The starting design was a 73-residue helical minibinder that sat against a largely helical surface of its target, an ABM domain-containing protein from Alphaproteobacteria. All structures and binding outcomes described here were computed, and none was measured in an assay.

Target sequence: MITEIAQIEVKPGSEKDFEAAVAKARPLFLRAKGAKGVELHKSIEKPQRYRLMVKWETLENHTVDFRGSEDFTAWRALVGPYFASPPEVEHTETVVTSAE

Starting design: GLSREEKRRILVENFESFEAMMDFLRESIVKRLEGREGEMSERDEALYRIAMDLFREAGDRYWDEMEEAFRNQ

Predicted structure:
Amino acid sequence: MITEIAQIEVKPGSEKDFEAAVAKARPLFLRAKGAKGVELHKSIEKPQRYRLMVKWETLENHTVDFRGSEDFTAWRALVGPYFASPPEVEHTETVVTSAE
Amino acid sequence: GLSREEKRRILVENFESFEAMMDFLRESIVKRLEGREGEMSERDEALYRIAMDLFREAGDRYWDEMEEAFRNQ
Repeated sequence: MITEIAQIEVKPGSEKDFEAAVAKARPLFLRAKGAKGVELHKSIEKPQRYRLMVKWETLENHTVDFRGSEDFTAWRALVGPYFASPPEVEHTETVVTSAE
Repeated sequence: GLSREEKRRILVENFESFEAMMDFLRESIVKRLEGREGEMSERDEALYRIAMDLFREAGDRYWDEMEEAFRNQ
């Protein structure tokens, strides 16, 4: 299990529209092979900055399966207009947790 | 299948602007995600497929290529 973290800067004034577009796009992630959860986090300090957090069973579920799918094209069509700059994407592993 | 140039030409001929085409594309995507694709005509279905195929083929260059296509018609 890995976490994709996509840092997204949006155009000034597009914050609410971007949030709504991500909400409408949720099924693209929920039906994606190996996807285990999606959240959008808004920076408190920098209101135009977001982090999309997606849990994937494997790295390749994101980098090969999803990114090579028509659903990725749909995702980019829904949210791409709001990007102020290309998203910065990394993948992380949980190495310490406070699991409940 | 249609070439990339033919796809661009069809989209330019069927929409008043790049923005109008993108509005249509986003609305079509939402309809399909909500299970309402039956509201799409055969024409809308065809235009949707052409736009999605072209967007996938162009990748990161989609915005520049389509803006230029609408500008040069």

On binder helix 2, M22, L25, R26 and I29 covered a nonpolar patch formed by target A74, A77 and L78, while V30 and L33 met target K24 and L28, respectively. On helix 3, M52, F55 and R56 gathered around target T73, and R49 formed a salt bridge with target E70, which also lay near the like-charged binder D53. On helix 4, D60 paired with target R76, and W63 rested against target G80 and P81. Each mutant was made from, and compared with, the best design so far, called the baseline. Edits always refer to binder residues.

R26M was predicted to impair binding. The arginine had lain against target A77 and L78, whereas methionine kept only L78, and binder L25 also lost contact with A77. The long aliphatic stem of arginine may already have suited this patch, despite its charged tip.

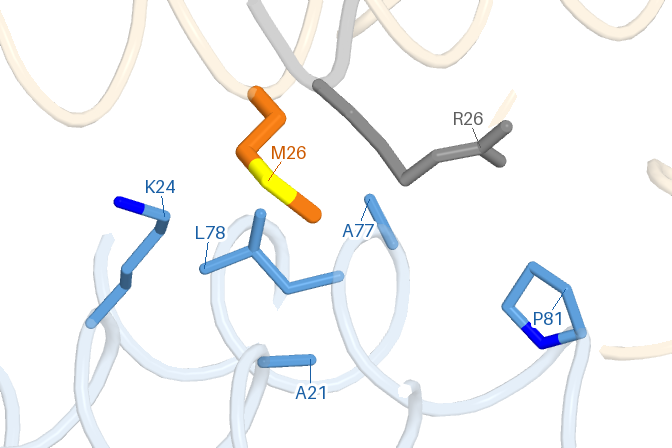
R26M is shown near target K24, A77 and L78, with the old side chain in gray, the new one in orange and target residues in blue. Dashes in these pictures mark polar contacts in a single prediction; the description keeps to bonds found in a majority of the models.

R56Q gave a predicted gain. Arginine had rested on target T73, while glutamine formed a hydrogen bond to the backbone of target G68. A neutral amide is a good partner for exposed backbone groups, which may explain the advantage. This mutant became the baseline.

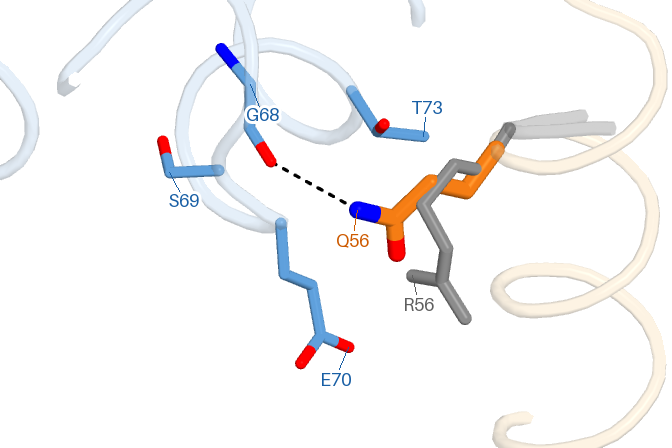
R56Q is shown with target G68, S69, E70 and T73.

The mutant combining R49H, Q56N and D60Y was predicted to bind far worse. The salt bridges to target E70 and R76 were lost, although Y60 still lay against R76, and binder M52 parted from E70. The shorter N56 bonded to target T73 in place of the G68 backbone. Loss of charge pairing was a plausible cause, but the edits were not tested separately.

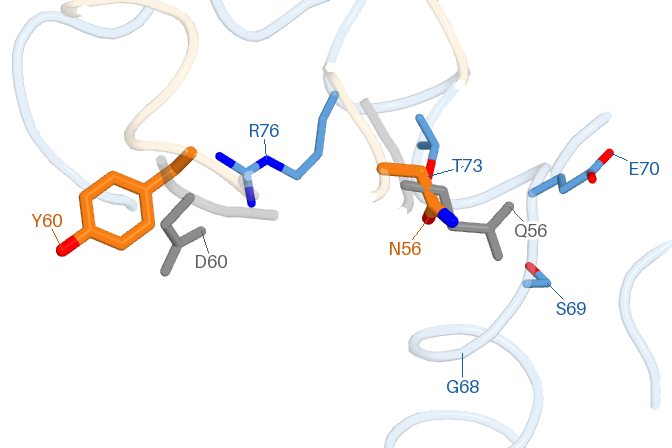
Q56N and D60Y are shown with target G68, E70, T73 and R76.

Together, L25V, R26I, V30W and M52N produced a large predicted loss. The original residues had touched target K24, E70, T73, A74, A77 and L78, but the mutant could not be placed reliably, leaving no new contacts to interpret. Putting β-branched residues in a helix and a short polar residue in place of methionine may both have contributed.

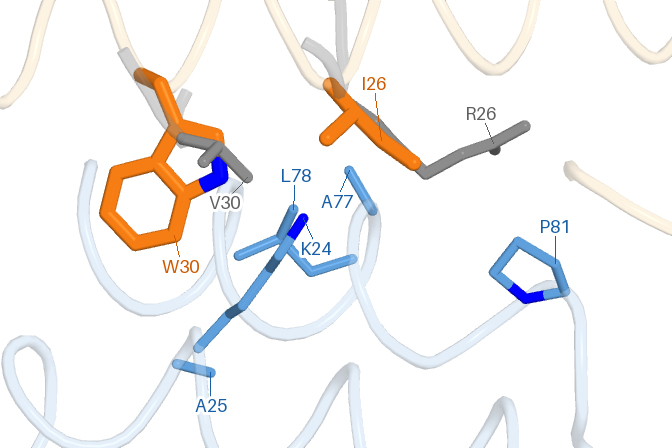
R26I and V30W are shown with target K24, A77 and L78.

With I29V, V30R and F55Y, the design was expected to be a much weaker binder. V29 preserved the contacts with target A74 and L78, but R30 did not hold on to target K24, possibly because both were positively charged. Y55 kept target T73 while losing R76 and A77. A new contact between binder M22 and target P81 evidently did not compensate.

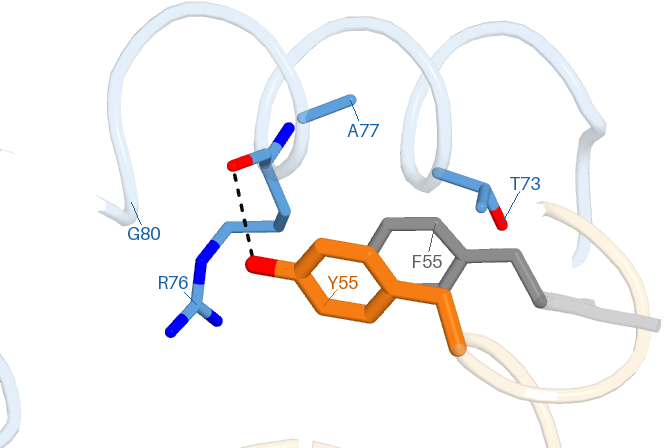
F55Y is shown with target T73, R76, A77 and G80.

I29N, V30R, L33E and Q56I were jointly predicted to impair binding severely. No dependable bound arrangement emerged. The helix 2 edits put polar or charged groups where aliphatic side chains had met target K24, L28, A74 and L78, and isoleucine lacked the amide that had bonded to target G68. Any of these changes could have been responsible.

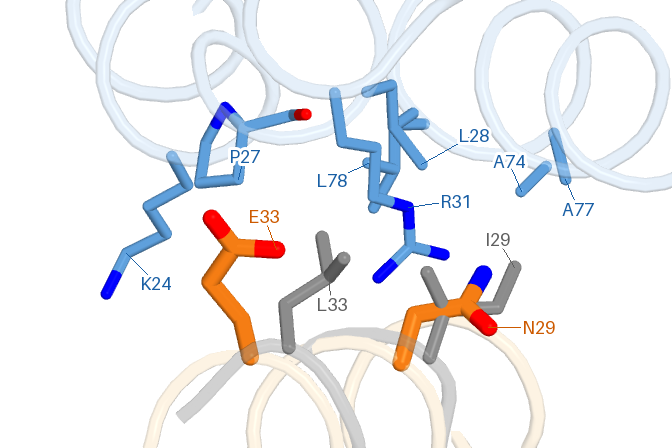
I29N and L33E are shown near target L28, R31, A74 and L78, with the mutant laid onto the baseline's pose.

F55H alone led to a predicted loss. Phenylalanine had spanned target T73, R76 and A77, and the smaller, more polar histidine reached only T73. Reduced coverage of the target helix was the likely cost in this baseline.

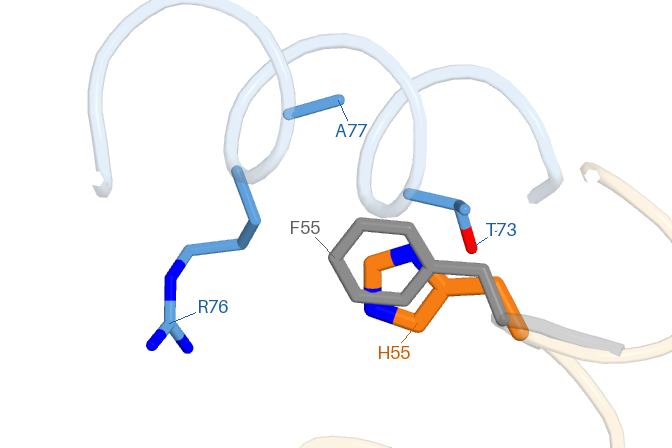
F55H is shown with target T73, R76 and A77.

The A51P mutant was predicted to bind worse. Neither residue made a lasting contact with the target, so the contacts did not explain the result. Proline can distort a helix, but any such effect on binder helix 3 remained conjecture.

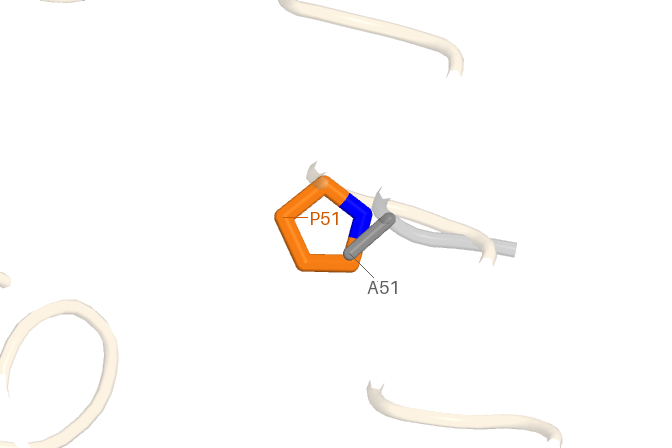
A51P is shown, with no target residue near enough to be drawn.

F55Y on its own was expected to yield a weaker binder. Tyrosine retained the contacts with target T73, R76 and A77. Elsewhere, binder W63 gained contact with A77, and a salt bridge between binder E34 and target K24 disappeared. The added hydroxyl may have shifted the fit, although the local contacts offered no clear cause.

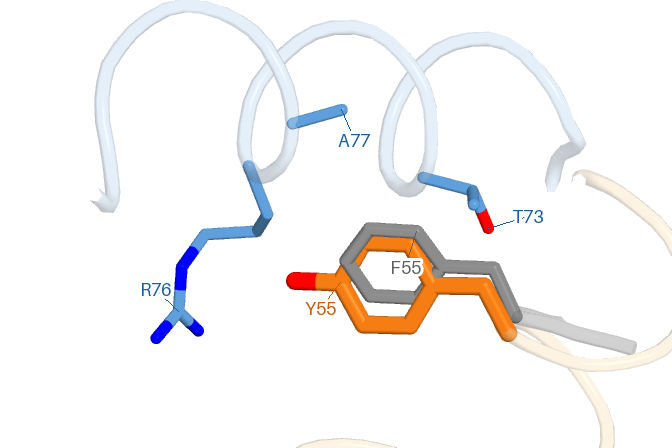
F55Y is shown with target T73, R76 and A77.

A large predicted loss followed from M22I, R49F and D60I. I22 left target A77 and only grazed P81, and the salt bridges to target E70 and R76 were removed. Binder M52 also lost E70, while R26 gained packing and a hydrogen bond with target Y82. As in the earlier mutant that replaced both R49 and D60, the result suggested that at least one of these charges mattered.

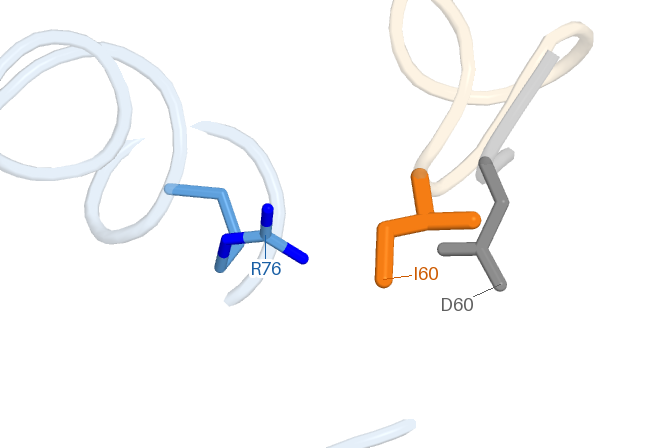
D60I is shown with target R76.

G59N was predicted to impair binding. This loop glycine had lightly brushed target R76, and asparagine made no persistent contact. So small a change at the interface explained little, and the turn into binder helix 4 may instead have favored the backbone freedom of glycine.

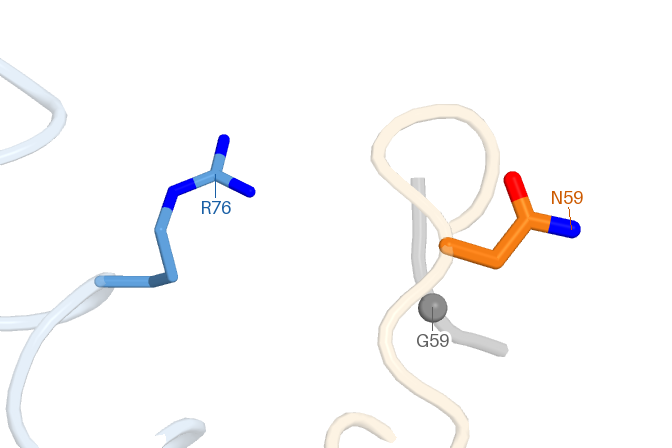
G59N is shown with target R76.

The combination of L25F, F55H and W63Y was predicted to improve binding. F25 extended from target A77 to T73, H55 touched only T73, and Y63 traded target P81 for glancing contact with R76 and A77. Binder Q56 gained packing against target E70 and a hydrogen bond to T73. Meanwhile, binder M52 lost target A74, and the salt bridges from binder E34 and D60 lapsed. Since F55H alone had been unfavorable, the larger F25 may have made up for the smaller ring at 55, though its effect could not be separated from that of W63Y. All three edits entered the baseline.

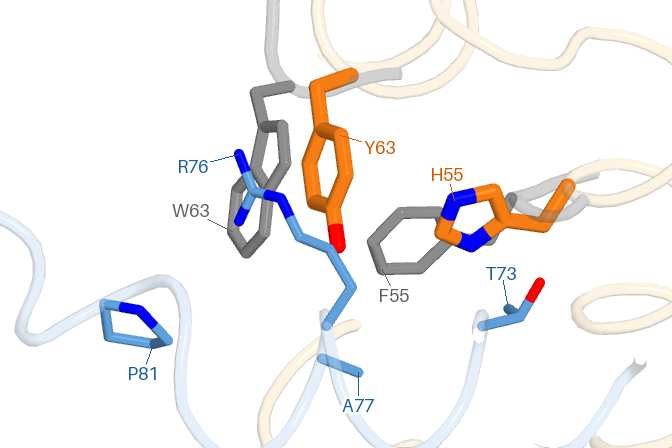
F55H and W63Y are shown with target T73, R76, A77 and P81.

The mutant carrying R26I, V30W, R49K and D53N was expected to be a weaker binder. W30 spread over target A21, K24 and L78, but I26 lost L78, and K49 did not sustain the salt bridge with target E70. Binder F25 lost its packing and Q56 its hydrogen bond with target T73. These losses apparently outweighed the removal of the like charge at 53 and the restored links from binder E34 to target K24 and from Q56 to target G68.

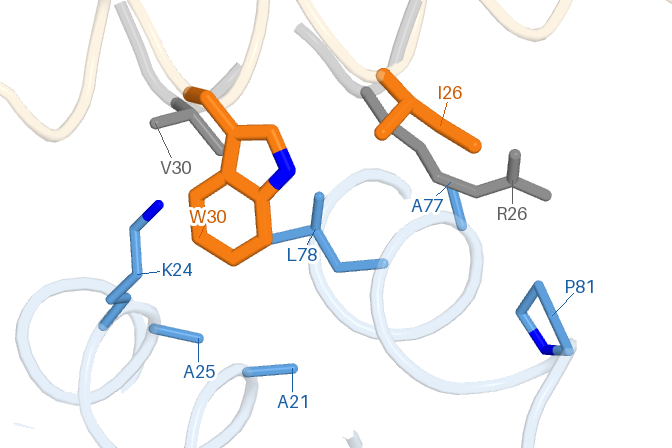
V30W and R26I are shown with target A21, K24, A77 and L78.

M22L, R26K, Q56A and Y63G together gave a large predicted loss. Alanine could not replace the hydrogen bonds from Q56 to target T73 and the S69 backbone, and it also lost target E70. K26 kept target A77 but not L78, while L22 and G63 gave up light contacts. Truncating Q56 was a plausible contributor, as was placing a flexible glycine in helix 4.

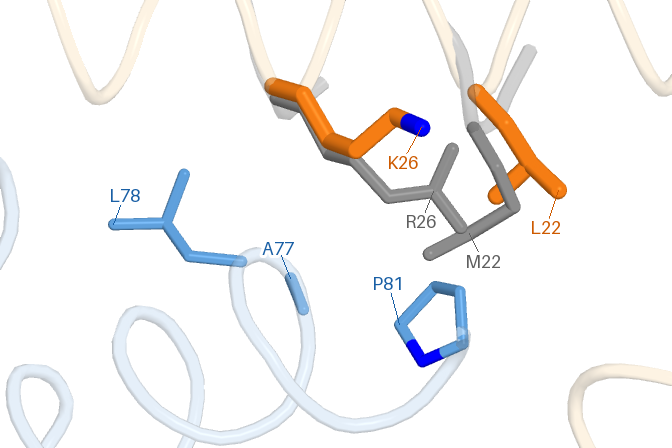
R26K and M22L are shown with target A77, L78 and P81.

With V30E, G38E, H55Y and Q56R, the design was predicted to bind far worse. E30 and R56 formed salt bridges with target K24 and E70, respectively, Y55 reached target A77, and E38 stayed off the interface. However, R56 bonded to the target G68 backbone in place of S69 and T73, and binder F25 lost T73. Added salt bridges seemed a poor exchange for the earlier arrangement around that threonine.

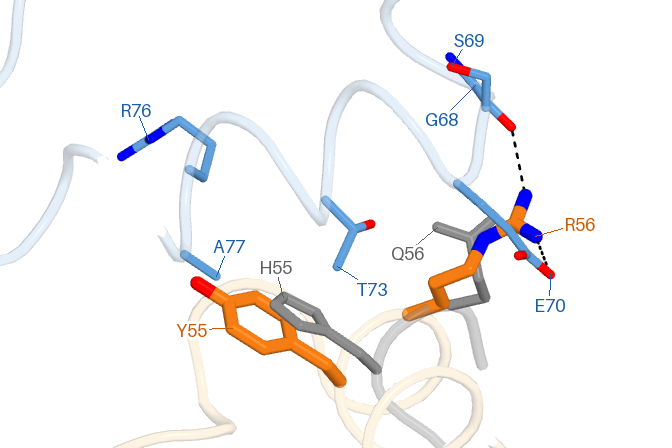
Q56R and H55Y are shown with target G68, E70, T73 and A77.

F18Y, V30L, A51P and Y62F together brought a predicted gain. Only position 30 touched the target, where the longer leucine kept K24 and added L78. Binder H55 gained packing against target F72 and a hydrogen bond to T73, and D60 recovered its salt bridge with target R76. Better filling by leucine was a reasonable explanation, but no mutant isolated it. A51P had been unfavorable alone in an earlier baseline, and the contacts did not show why it was accommodated here. All four edits were carried forward.

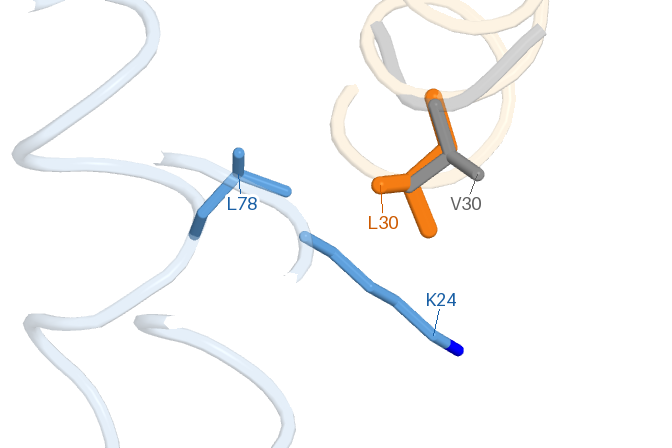
V30L is shown with target K24 and L78.

The mutant with L30F, M52K and H55S was expected to be a much weaker binder. Its position on the target was too uncertain for contacts to be assigned. Phenylalanine may have crowded the space by target K24 and L78, lysine added a charge where methionine had lain on target E70 and T73, and serine removed the ring that had met target F72 and T73.

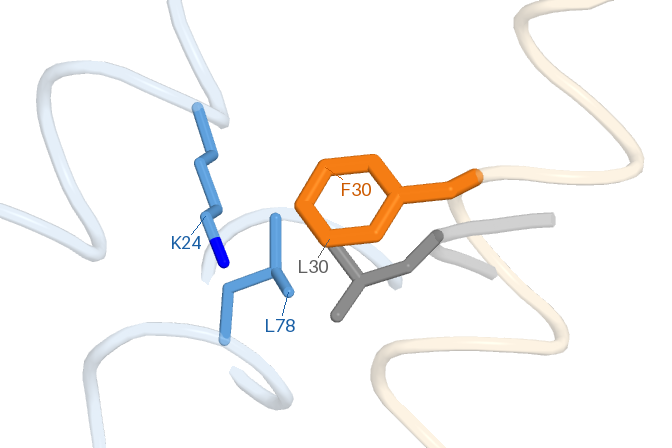
L30F is shown with target K24 and L78.

F25L, L30V and D53E were predicted to impair binding greatly. Returning to the smaller starting residues cost position 25 its contact with target T73 and position 30 its contact with L78, while E53 made no stable contact. Binder H55 lost target F72 and its bond to T73, and Q56 lost its bond to the target S69 backbone. The larger helix 2 residues may therefore have supported the polar contacts of helix 3, although D53E could also have contributed.

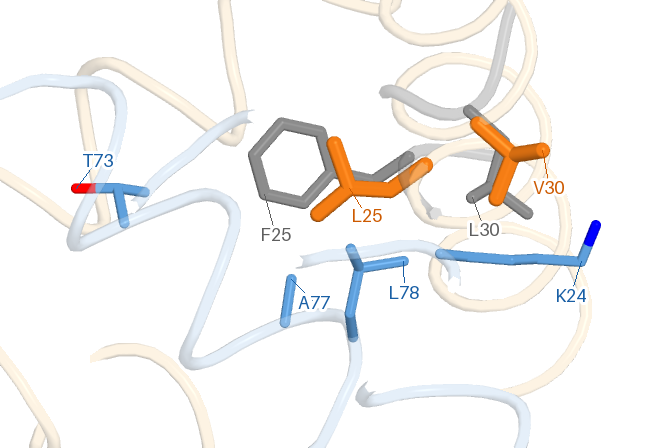
L30V and F25L are shown with target K24, T73, A77 and L78.

The best design overall carried F18Y, L25F, V30L, A51P, F55H, R56Q, Y62F and W63Y. It was predicted to bind far better than the starting design, and its interface was modelled with confidence.

Final design: GLSREEKRRILVENFESYEAMMDFFRESILKRLEGREGEMSERDEALYRIPMDLHQEAGDRFYDEMEEAFRNQ

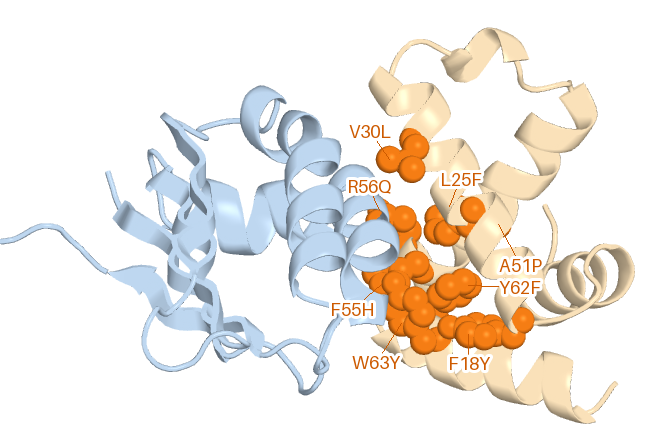
The final complex is shown with the target in pale blue, the binder in pale orange and the side chains that differ from the start as orange spheres.

Against this target, the predictions favored nonpolar coverage of the A74, A77 and L78 patch and its edges. On the binder, this meant an aromatic F25 spanning target T73 and A77, the long stem of R26, and aliphatic I29, L30 and L33, with L30 long enough to reach both target K24 and L78. Around target T73, they favored packing by M52 together with hydrogen-bonding side chains: a glutamine at 56 that could also reach the target backbone, and a histidine at 55, which was favored only in designs that also had F25 and Y63. The preferred design also kept a positive R49 opposite target E70, and a negative D60 and aromatic Y63 against target R76.

The predictions disfavored methionine at 26, tyrosine at 55 and asparagine at 59 as single edits. With less certainty about individual positions, they also disfavored combinations that put polar or charged residues at 29, 30, 33 or 52, shrank 25 and 30, replaced Q56, or removed both flanking salt bridges. Adding charge pairs did not bring a predicted gain when packing and hydrogen bonding around target T73 were lost in the same mutant.